A small helix-and-strand binder on a DUF4652 domain, one mutation at a time

Our target today is a DUF4652 domain-containing protein from Bacillales, and our binder is a designed protein of 63 residues. Every structure and every outcome I describe comes from computation; nothing here has been tested at the bench.

The target sequence, which may be one domain of a longer protein, is: MKLEYDYDERVIYVKKSDEDMEIIENNSPSEPVISFDESKATYISPLEWESLGSLYLIDLDTLESEALIIPKDDTSVPKEVIWIDNENLAIIMGFGSGTISIGGNVFIYNISTDELNQLTHHDSKIQITNIKLKEPTTLQLKGIKYTDENFMYFEEYFEKVSITN
The starting binder is: MKEEAREIARAIKEALREAGYRGPQSILIYRDRDSGRIVIELDFRPKNSSSRDILTIELEVPQ

Predicted starting complex, target first:
Amino acid sequence: MKLEYDYDERVIYVKKSDEDMEIIENNSPSEPVISFDESKATYISPLEWESLGSLYLIDLDTLESEALIIPKDDTSVPKEVIWIDNENLAIIMGFGSGTISIGGNVFIYNISTDELNQLTHHDSKIQITNIKLKEPTTLQLKGIKYTDENFMYFEEYFEKVSITN
Amino acid sequence: MKEEAREIARAIKEALREAGYRGPQSILIYRDRDSGRIVIELDFRPKNSSSRDILTIELEVPQ
């Protein structure tokens, strides 16, 4: 069985037959990100403005989900996730409300140890909004950088960060 | 003005919910340097997806 994602309805499901589907998550989830070994996937639900989204892990053999990170408030909620390797995630976390905080800082999370460590430490003028893994040890980060004191003007922001094993 | 634009964005989210639609995943409010207008961008697409667009609302700068 294979996870499917409906982009218009924001639903994660599995297709059991041509006419039989099982809904896995329908609370505005992000598109699931499959691990390199294809044994598991992660997603954020709900991924919605002014909602407290949790980061979930799903086992692709059993289709059981568990919450990995559950925010207590909107000061730091997950916004994007990628796999670094089969045990480690890079996660953008930031303020879940407001009209300037479209991103945040990057955190590294180990699913085996449940350890969350902050990788970038920007103030609110820099909002990281996208992460790509380049090479096994380099993250390419994109976002915006506000250029005024009222957070009304910004330019593109780029950053590379080395991660060690 | 930024607070007024935020109230407009929230009203849109509320109207969408009442009609049975999902809300945006993020809202960005900024000023366009060329026109001076206030821009509200409601992002409805999942990140890393090519399927859906950003709804953009532009407001004239008052007086």

Let me show you how this starting design sits in the model. Its first helix lies over the target's W49 and E50. Binder R6 rests against W49 and T99 and forms a salt bridge with E50; binder R10 forms another with E50. K13 lies on W49, and its side chain hydrogen-bonds to the W49 backbone. At the start of the helix, K2 reaches the backbone of F151 and touches M152. The first strand then runs along the target: P24 and Q25 pair with W49 through backbone hydrogen bonds, L28 sits against I102 and F154, and R31 lies beside M152 and Y153. Later loops reach target residues Y5, Y7, R10 and E80. This is our first template, and each step is compared with the template of the moment.

Step 1 is R33->K, in the loop after the first strand. The arginine hydrogen-bonds to target T147 and rests on Y153. The calculation sees no real difference, so the template stays as it is. K33 still lies against Y153 but loses the bond to T147, while binder R22 picks up a hydrogen bond to the backbone of E9. Both side chains are positively charged, which may be why the swap is tolerated.

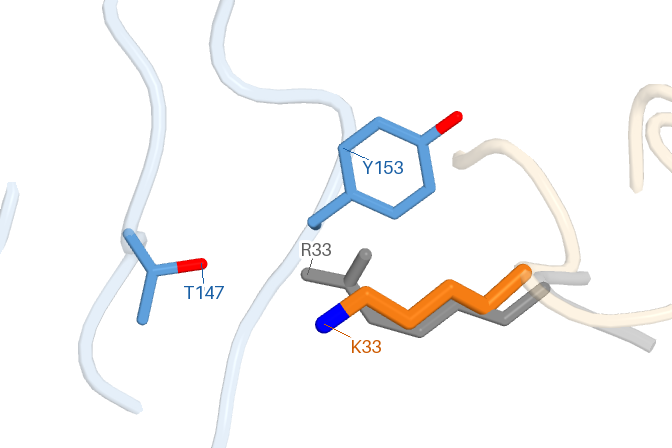
R33->K beside target T147 and Y153, with the old side chain in gray, the new one in orange and the target in blue. Dashes in these pictures mark polar contacts in a single prediction; the text counts only contacts that most of the models share.

Step 2 combines P24->N + F44->W + K47->Q, all in loops. P24 shares backbone hydrogen bonds with target W49, the backbone of F44 bonds to target R10, and K47 lies against E80. The triple mutant ranks worse, and the template is kept. N24 holds its backbone pairing, but W44 loses its hydrogen bond and only grazes R10, and Q47 makes faint contact with E31 and E80. On the helix, K2 lets go of F151 and M152, and R6 loses its salt bridge with E50. Giving up a positive charge near E80 may contribute, though the three changes can't be separated.

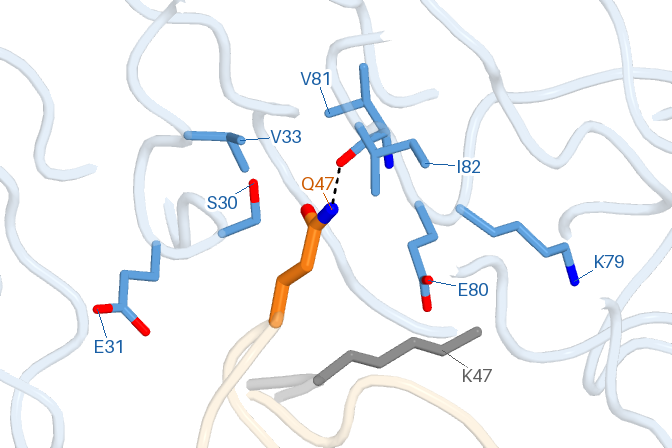
K47->Q near target E31 and E80.

Step 3 is a single mutation, L28->P, in the middle of the first strand. The leucine sits against target I102 and F154. The proline version is expected to be a weaker binder, so we keep L28. The model can't settle on a reliable placement for the mutant, so there are no new contacts to read. A likely reason is that proline lacks the backbone N-H that strands use for pairing.

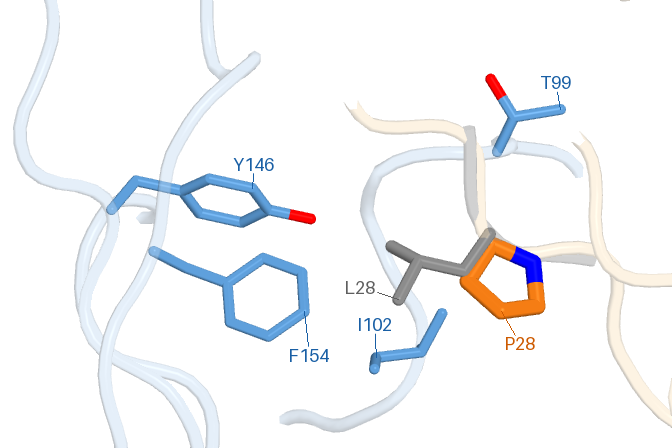
L28->P near target I102 and F154.

Step 4 is S49->F, in a loop toward the end of the binder, where the serine touches target Y7. This one comes out level with the template, which stays unchanged. F49 still meets Y7, now with an aromatic ring, and binder R22 gains a hydrogen bond to S28. The contacts don't explain why a larger aromatic surface brings no predicted benefit.

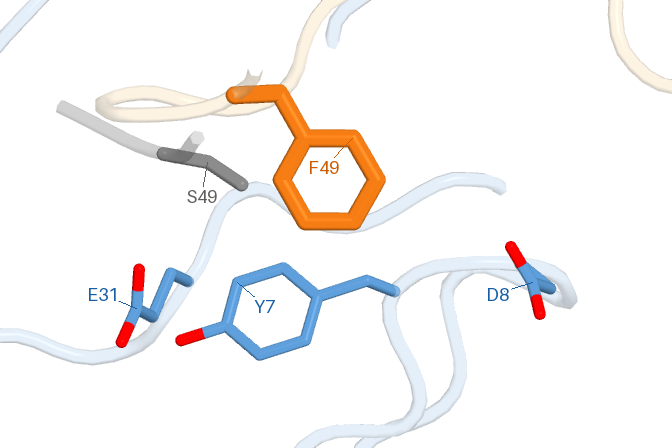
S49->F beside target Y7.

Step 5 brings together K2->R + P24->D + Y30->L. K2 holds the F151 backbone and touches M152, P24 pairs with the W49 backbone, and Y30, on the first strand, lies against F154. The combination is strongly disfavored by the calculation, and none of it is carried forward. The model gives no trustworthy placement for the mutant, so its contacts can't be described. Losing the aromatic ring facing F154 could matter, but nothing here isolates it from the other two changes.

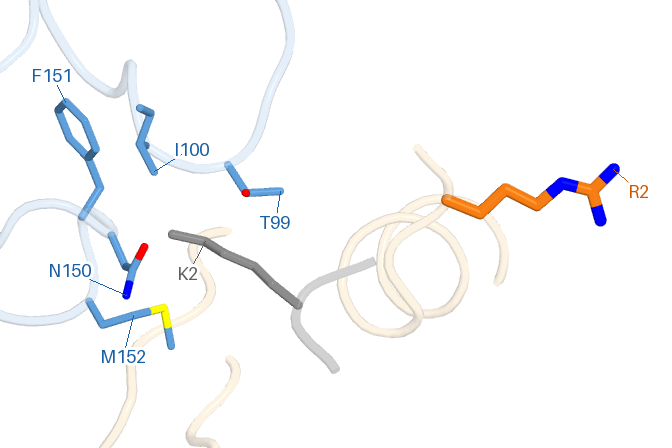
K2->R laid onto the earlier pose, near target F151 and M152.

Step 6 is G23->A + I27->V + R31->Q. The backbone of G23 bonds to target R10 and E48, I27 covers part of W49, and R31 pairs with the M152 backbone while lying on M152 and Y153. The triple mutant is favored by the calculation, so A23, V27 and Q31 all enter the template. A23 keeps the bond to R10 and now touches E48, V27 still covers W49, and Q31 keeps its old contacts and adds a hydrogen bond to Y153. I8 and I12 on the helix now reach T99 and W49, while K2 loses its contacts and R6 its salt bridge. The extra bond from the neutral, polar glutamine may help, but the credit belongs to the set.

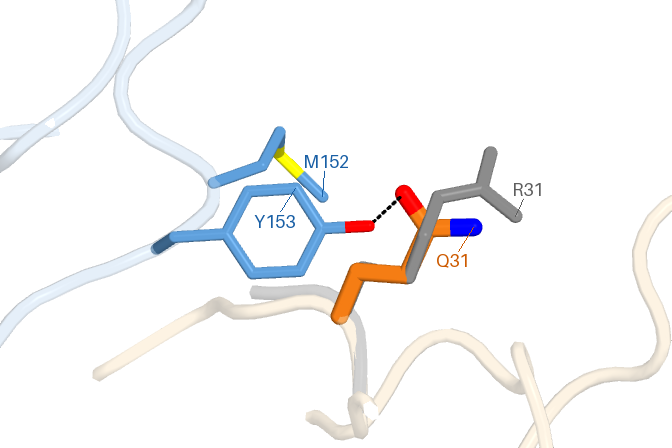
R31->Q beside target M152 and Y153.

Step 7 is R22->E + P24->F + I29->Y. In the new template, R22 hydrogen-bonds to S28 and to the backbone of D8 and E9, and it lies along target R10 despite the like charge. P24 pairs with W49 and touches it, and I29 sits on T99. This set ranks far worse, and the template holds. Again the mutant has no dependable pose. One plausible liability is a negative charge at position 22, close to the acidic D8 and E9, though the other two changes may be just as much to blame.

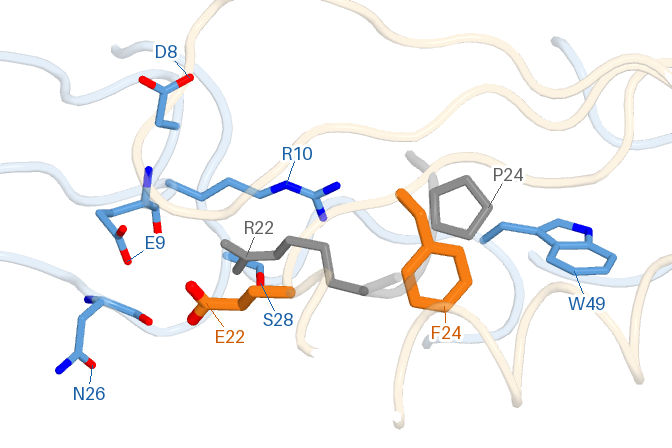
R22->E and P24->F laid onto the earlier pose, near target D8, E9, R10 and W49.

Step 8 is R22->K + Q25->E + I38->T. R22 has the contacts I just described, Q25 on the first strand lies against target L47, and I38 on the second strand covers M152. The set is expected to reduce affinity, so all three original residues stay. K22 still lies on target R10 but makes none of the old hydrogen bonds. E25 keeps L47 and pairs with the W49 backbone, while T38 has no lasting contact with the target. Threonine is smaller and more polar than isoleucine, which may suit M152 less well, but this too is a joint result.

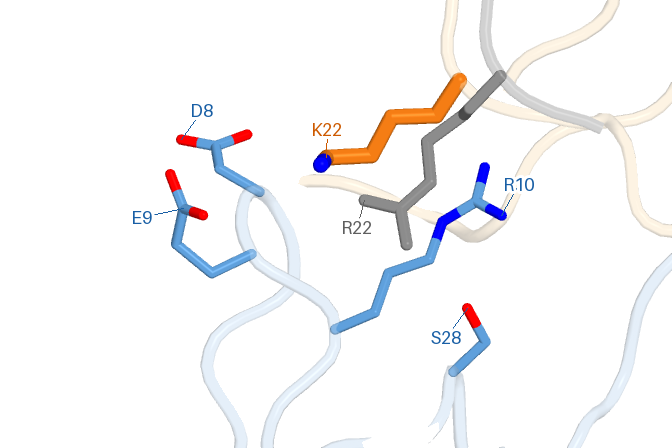
R22->K near target D8, E9, R10 and S28.

Step 9 is Q25->M alone, where the glutamine rests on L47. The mutation is expected to enhance affinity, and M25 joins the template. The methionine lies against target R10 and pairs with the W49 backbone. K2 also returns to the interface, with side-chain hydrogen bonds to the backbone of T99 and F151, while I8, I12 and K13 each give up a contact. A likely reason is that methionine has no polar group to leave unsatisfied at this spot.

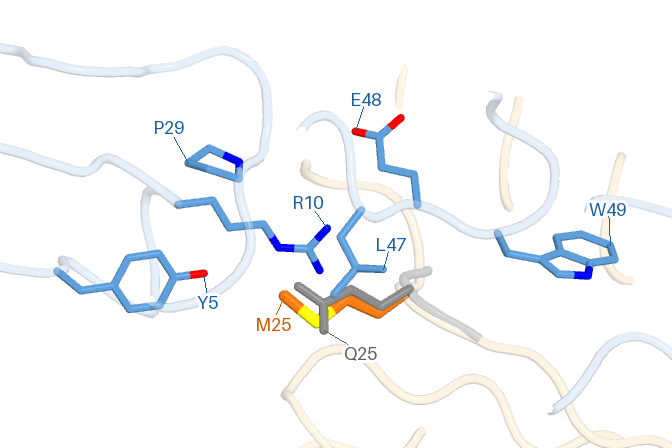
Q25->M near target R10, L47 and W49.

Step 10 is K2->R + R6->L + M25->E. K2 holds the T99 and F151 backbones and touches M152; R6 lies over W49, G98 and T99 with a salt bridge to E50; M25 has its new place by R10. The triple mutant ranks worse, so none of it is kept. R2 swings to a salt bridge with D74 and contact with F95, L6 moves to S97, and E25 lies on L47 with its backbone pairing intact. Binder R10 loses its salt bridge with E50, and K13 its bond to the W49 backbone. Those lost polar contacts may outweigh the new one at D74, but which mutation is responsible stays open.

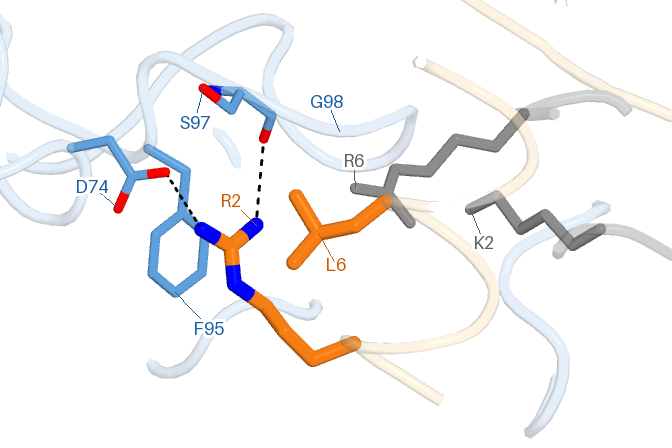
K2->R and R6->L, with the old binder laid onto the new pose, near target D74, F95, S97 and G98.

Step 11 takes R6->L by itself. The arginine is as before, over W49, G98 and T99 and bridged to E50. On its own, the leucine is expected to make a stronger binder, and L6 goes into the template. It covers the same three residues without the salt bridge, while binder R10 now touches E50. K2 loses its bond to the T99 backbone, and P46 leaves Y7. Leucine probably suits this patch because it can cover W49 without a charge to keep satisfied.

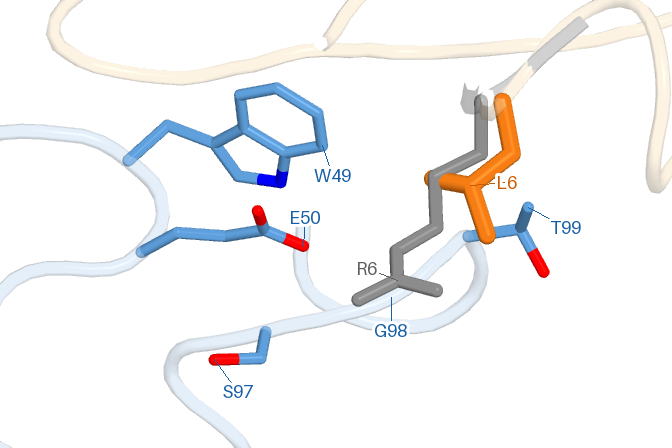
R6->L over target W49, G98 and T99.

Step 12 is K13->L, further along the same helix. The lysine lies on W49, and its side chain hydrogen-bonds to the backbone of W49 and E50. Here the calculation comes down heavily against the change, and K13 stays. L13 still covers W49, but both hydrogen bonds are gone. The simplest inference is that a greasy side chain can't replace those bonds.

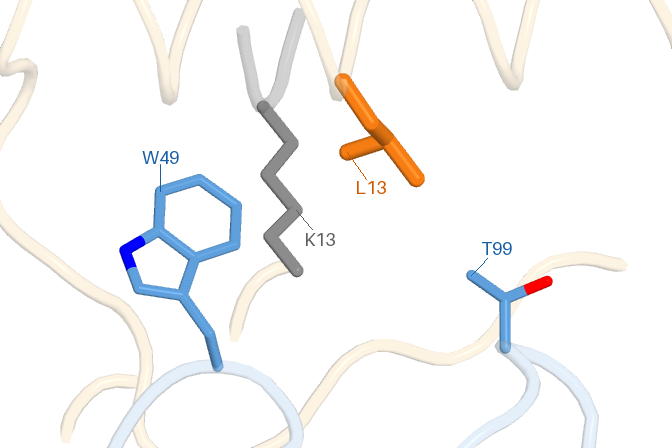
K13->L, with the old binder laid onto the new pose, near target W49.

Step 13 is E14->A + M25->E + R33->P. E14 has no lasting contact with the target, M25 touches R10 and L47 and pairs with W49, and R33 bonds to T147 and rests on Y153. The set is predicted to be a much weaker binder, and the template is unchanged. The model offers no reliable pose to interpret. Proline at 33 can't make the arginine's side-chain hydrogen bond, which may be part of the loss, but the mutations aren't separable.

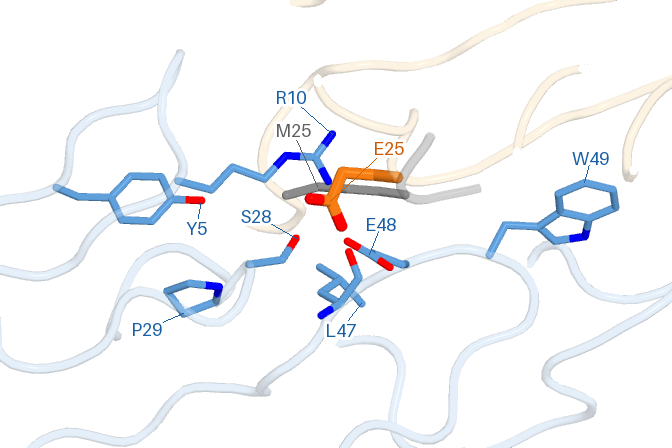
M25->E laid onto the earlier pose, near target R10, L47 and W49.

Step 14 returns to the helix with K13->I, at the lysine bonded to the W49 and E50 backbones. This version also ranks worse, though not by as much as leucine did, and K13 remains. I13 lies on W49 without the hydrogen bonds; A9 loses W49, and binder R10 loses its touch on E50. As with leucine, the missing polar end is the likely problem. The contacts don't say why isoleucine is the milder of the two.

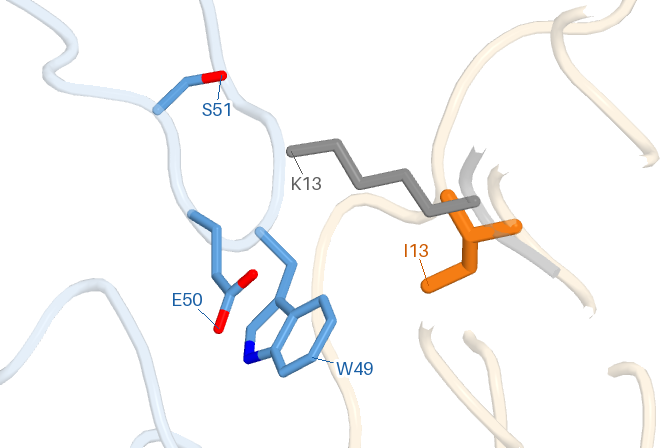
K13->I near target W49 and E50.

Step 15 is L6->P + A23->Q + R45->E. L6 covers W49, G98 and T99; A23 bonds through its backbone to target R10 and touches E48; R45, in a loop, lies on Y7 and forms a salt bridge with D8. The combination is strongly disfavored, so the template stands. Q23 keeps both of A23's contacts, but P6 and E45 lose theirs, and the whole binder shifts. K13 gains a salt bridge with E50, while K2 drops T99 and M152. Putting a negative charge opposite D8 is a plausible cost, mixed in with the other changes.

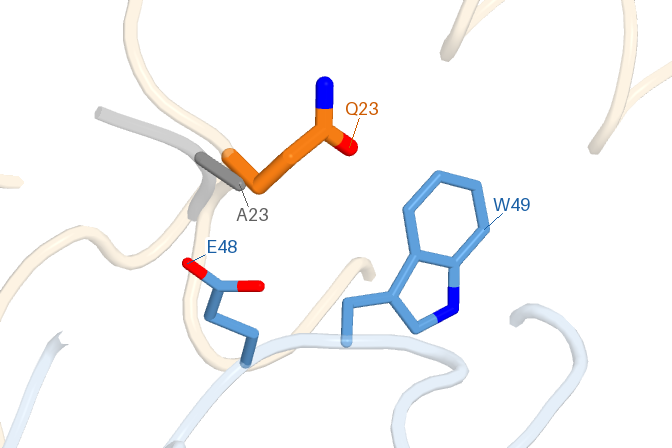
A23->Q near target E48 and W49.

Step 16 is R22->Q, at the loop arginine lying against target R10, like charge beside like charge. The two versions rank about the same, so R22 is retained. Q22 still touches R10 and adds hydrogen bonds to it and to the backbone of D8 and E9. Why those extra bonds bring no predicted gain isn't clear from the contacts.

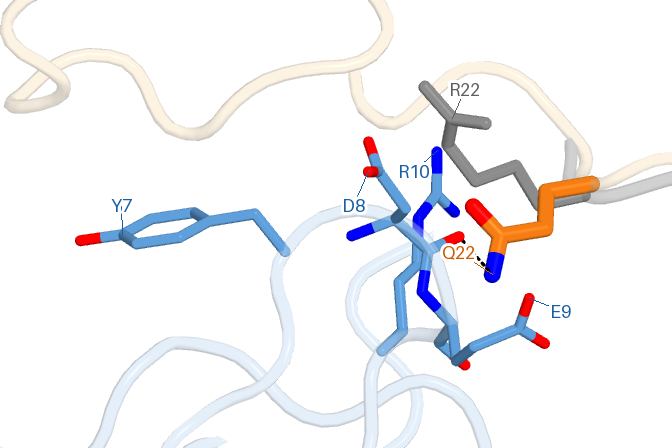
R22->Q near target D8, E9 and R10.

That is the last step, so the template now is the best design of the series. It differs from the start by R6->L, G23->A, Q25->M, I27->V and R31->Q, it is predicted to be a far stronger binder, and its modelled interface is a confident one.

The final binder is: MKEEALEIARAIKEALREAGYRAPMSVLIYQDRDSGRIVIELDFRPKNSSSRDILTIELEVPQ

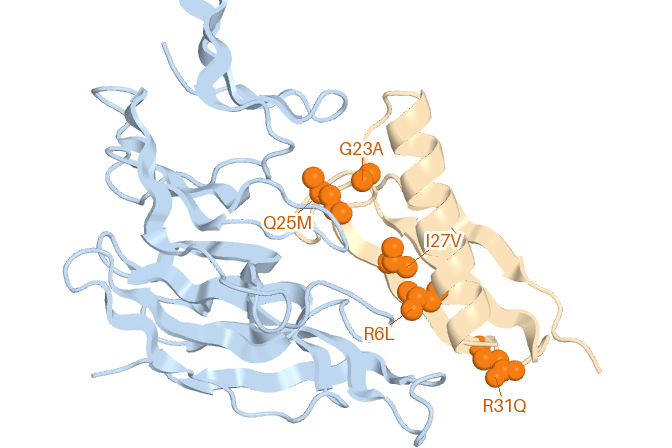
The whole final complex, with the target in pale blue, the binder in pale orange and the side chains that differ from the start as orange spheres.

So what does this target want from a binder, as far as the predictions go? They favor a helix that covers W49 and T99 with a nonpolar side chain at position 6, and keeps a lysine at 13 to reach the W49 and E50 backbones. Leucine and isoleucine both fail there when tried alone. Binder R10 supports this patch with its salt bridge to E50.

On the first strand, they favor methionine at 25 and leucine at 28, facing I102 and F154. Glutamine at 31, beside M152 and Y153, arrives in a favorable set, as do alanine at 23 and valine at 27, so their separate shares are unknown.

Some positions look forgiving: 33 accepts lysine, 49 accepts phenylalanine and 22 accepts glutamine, all without a clear change.

As for what to avoid, proline at 28 is disfavored on its own. Glutamate at 25 appears in three sets, all of them worse, but never alone. The same caution covers arginine at 2, glutamate at 22 or 45, and proline at 6 or 33: each appears only in losing combinations, so treat them as suspects, not proven faults.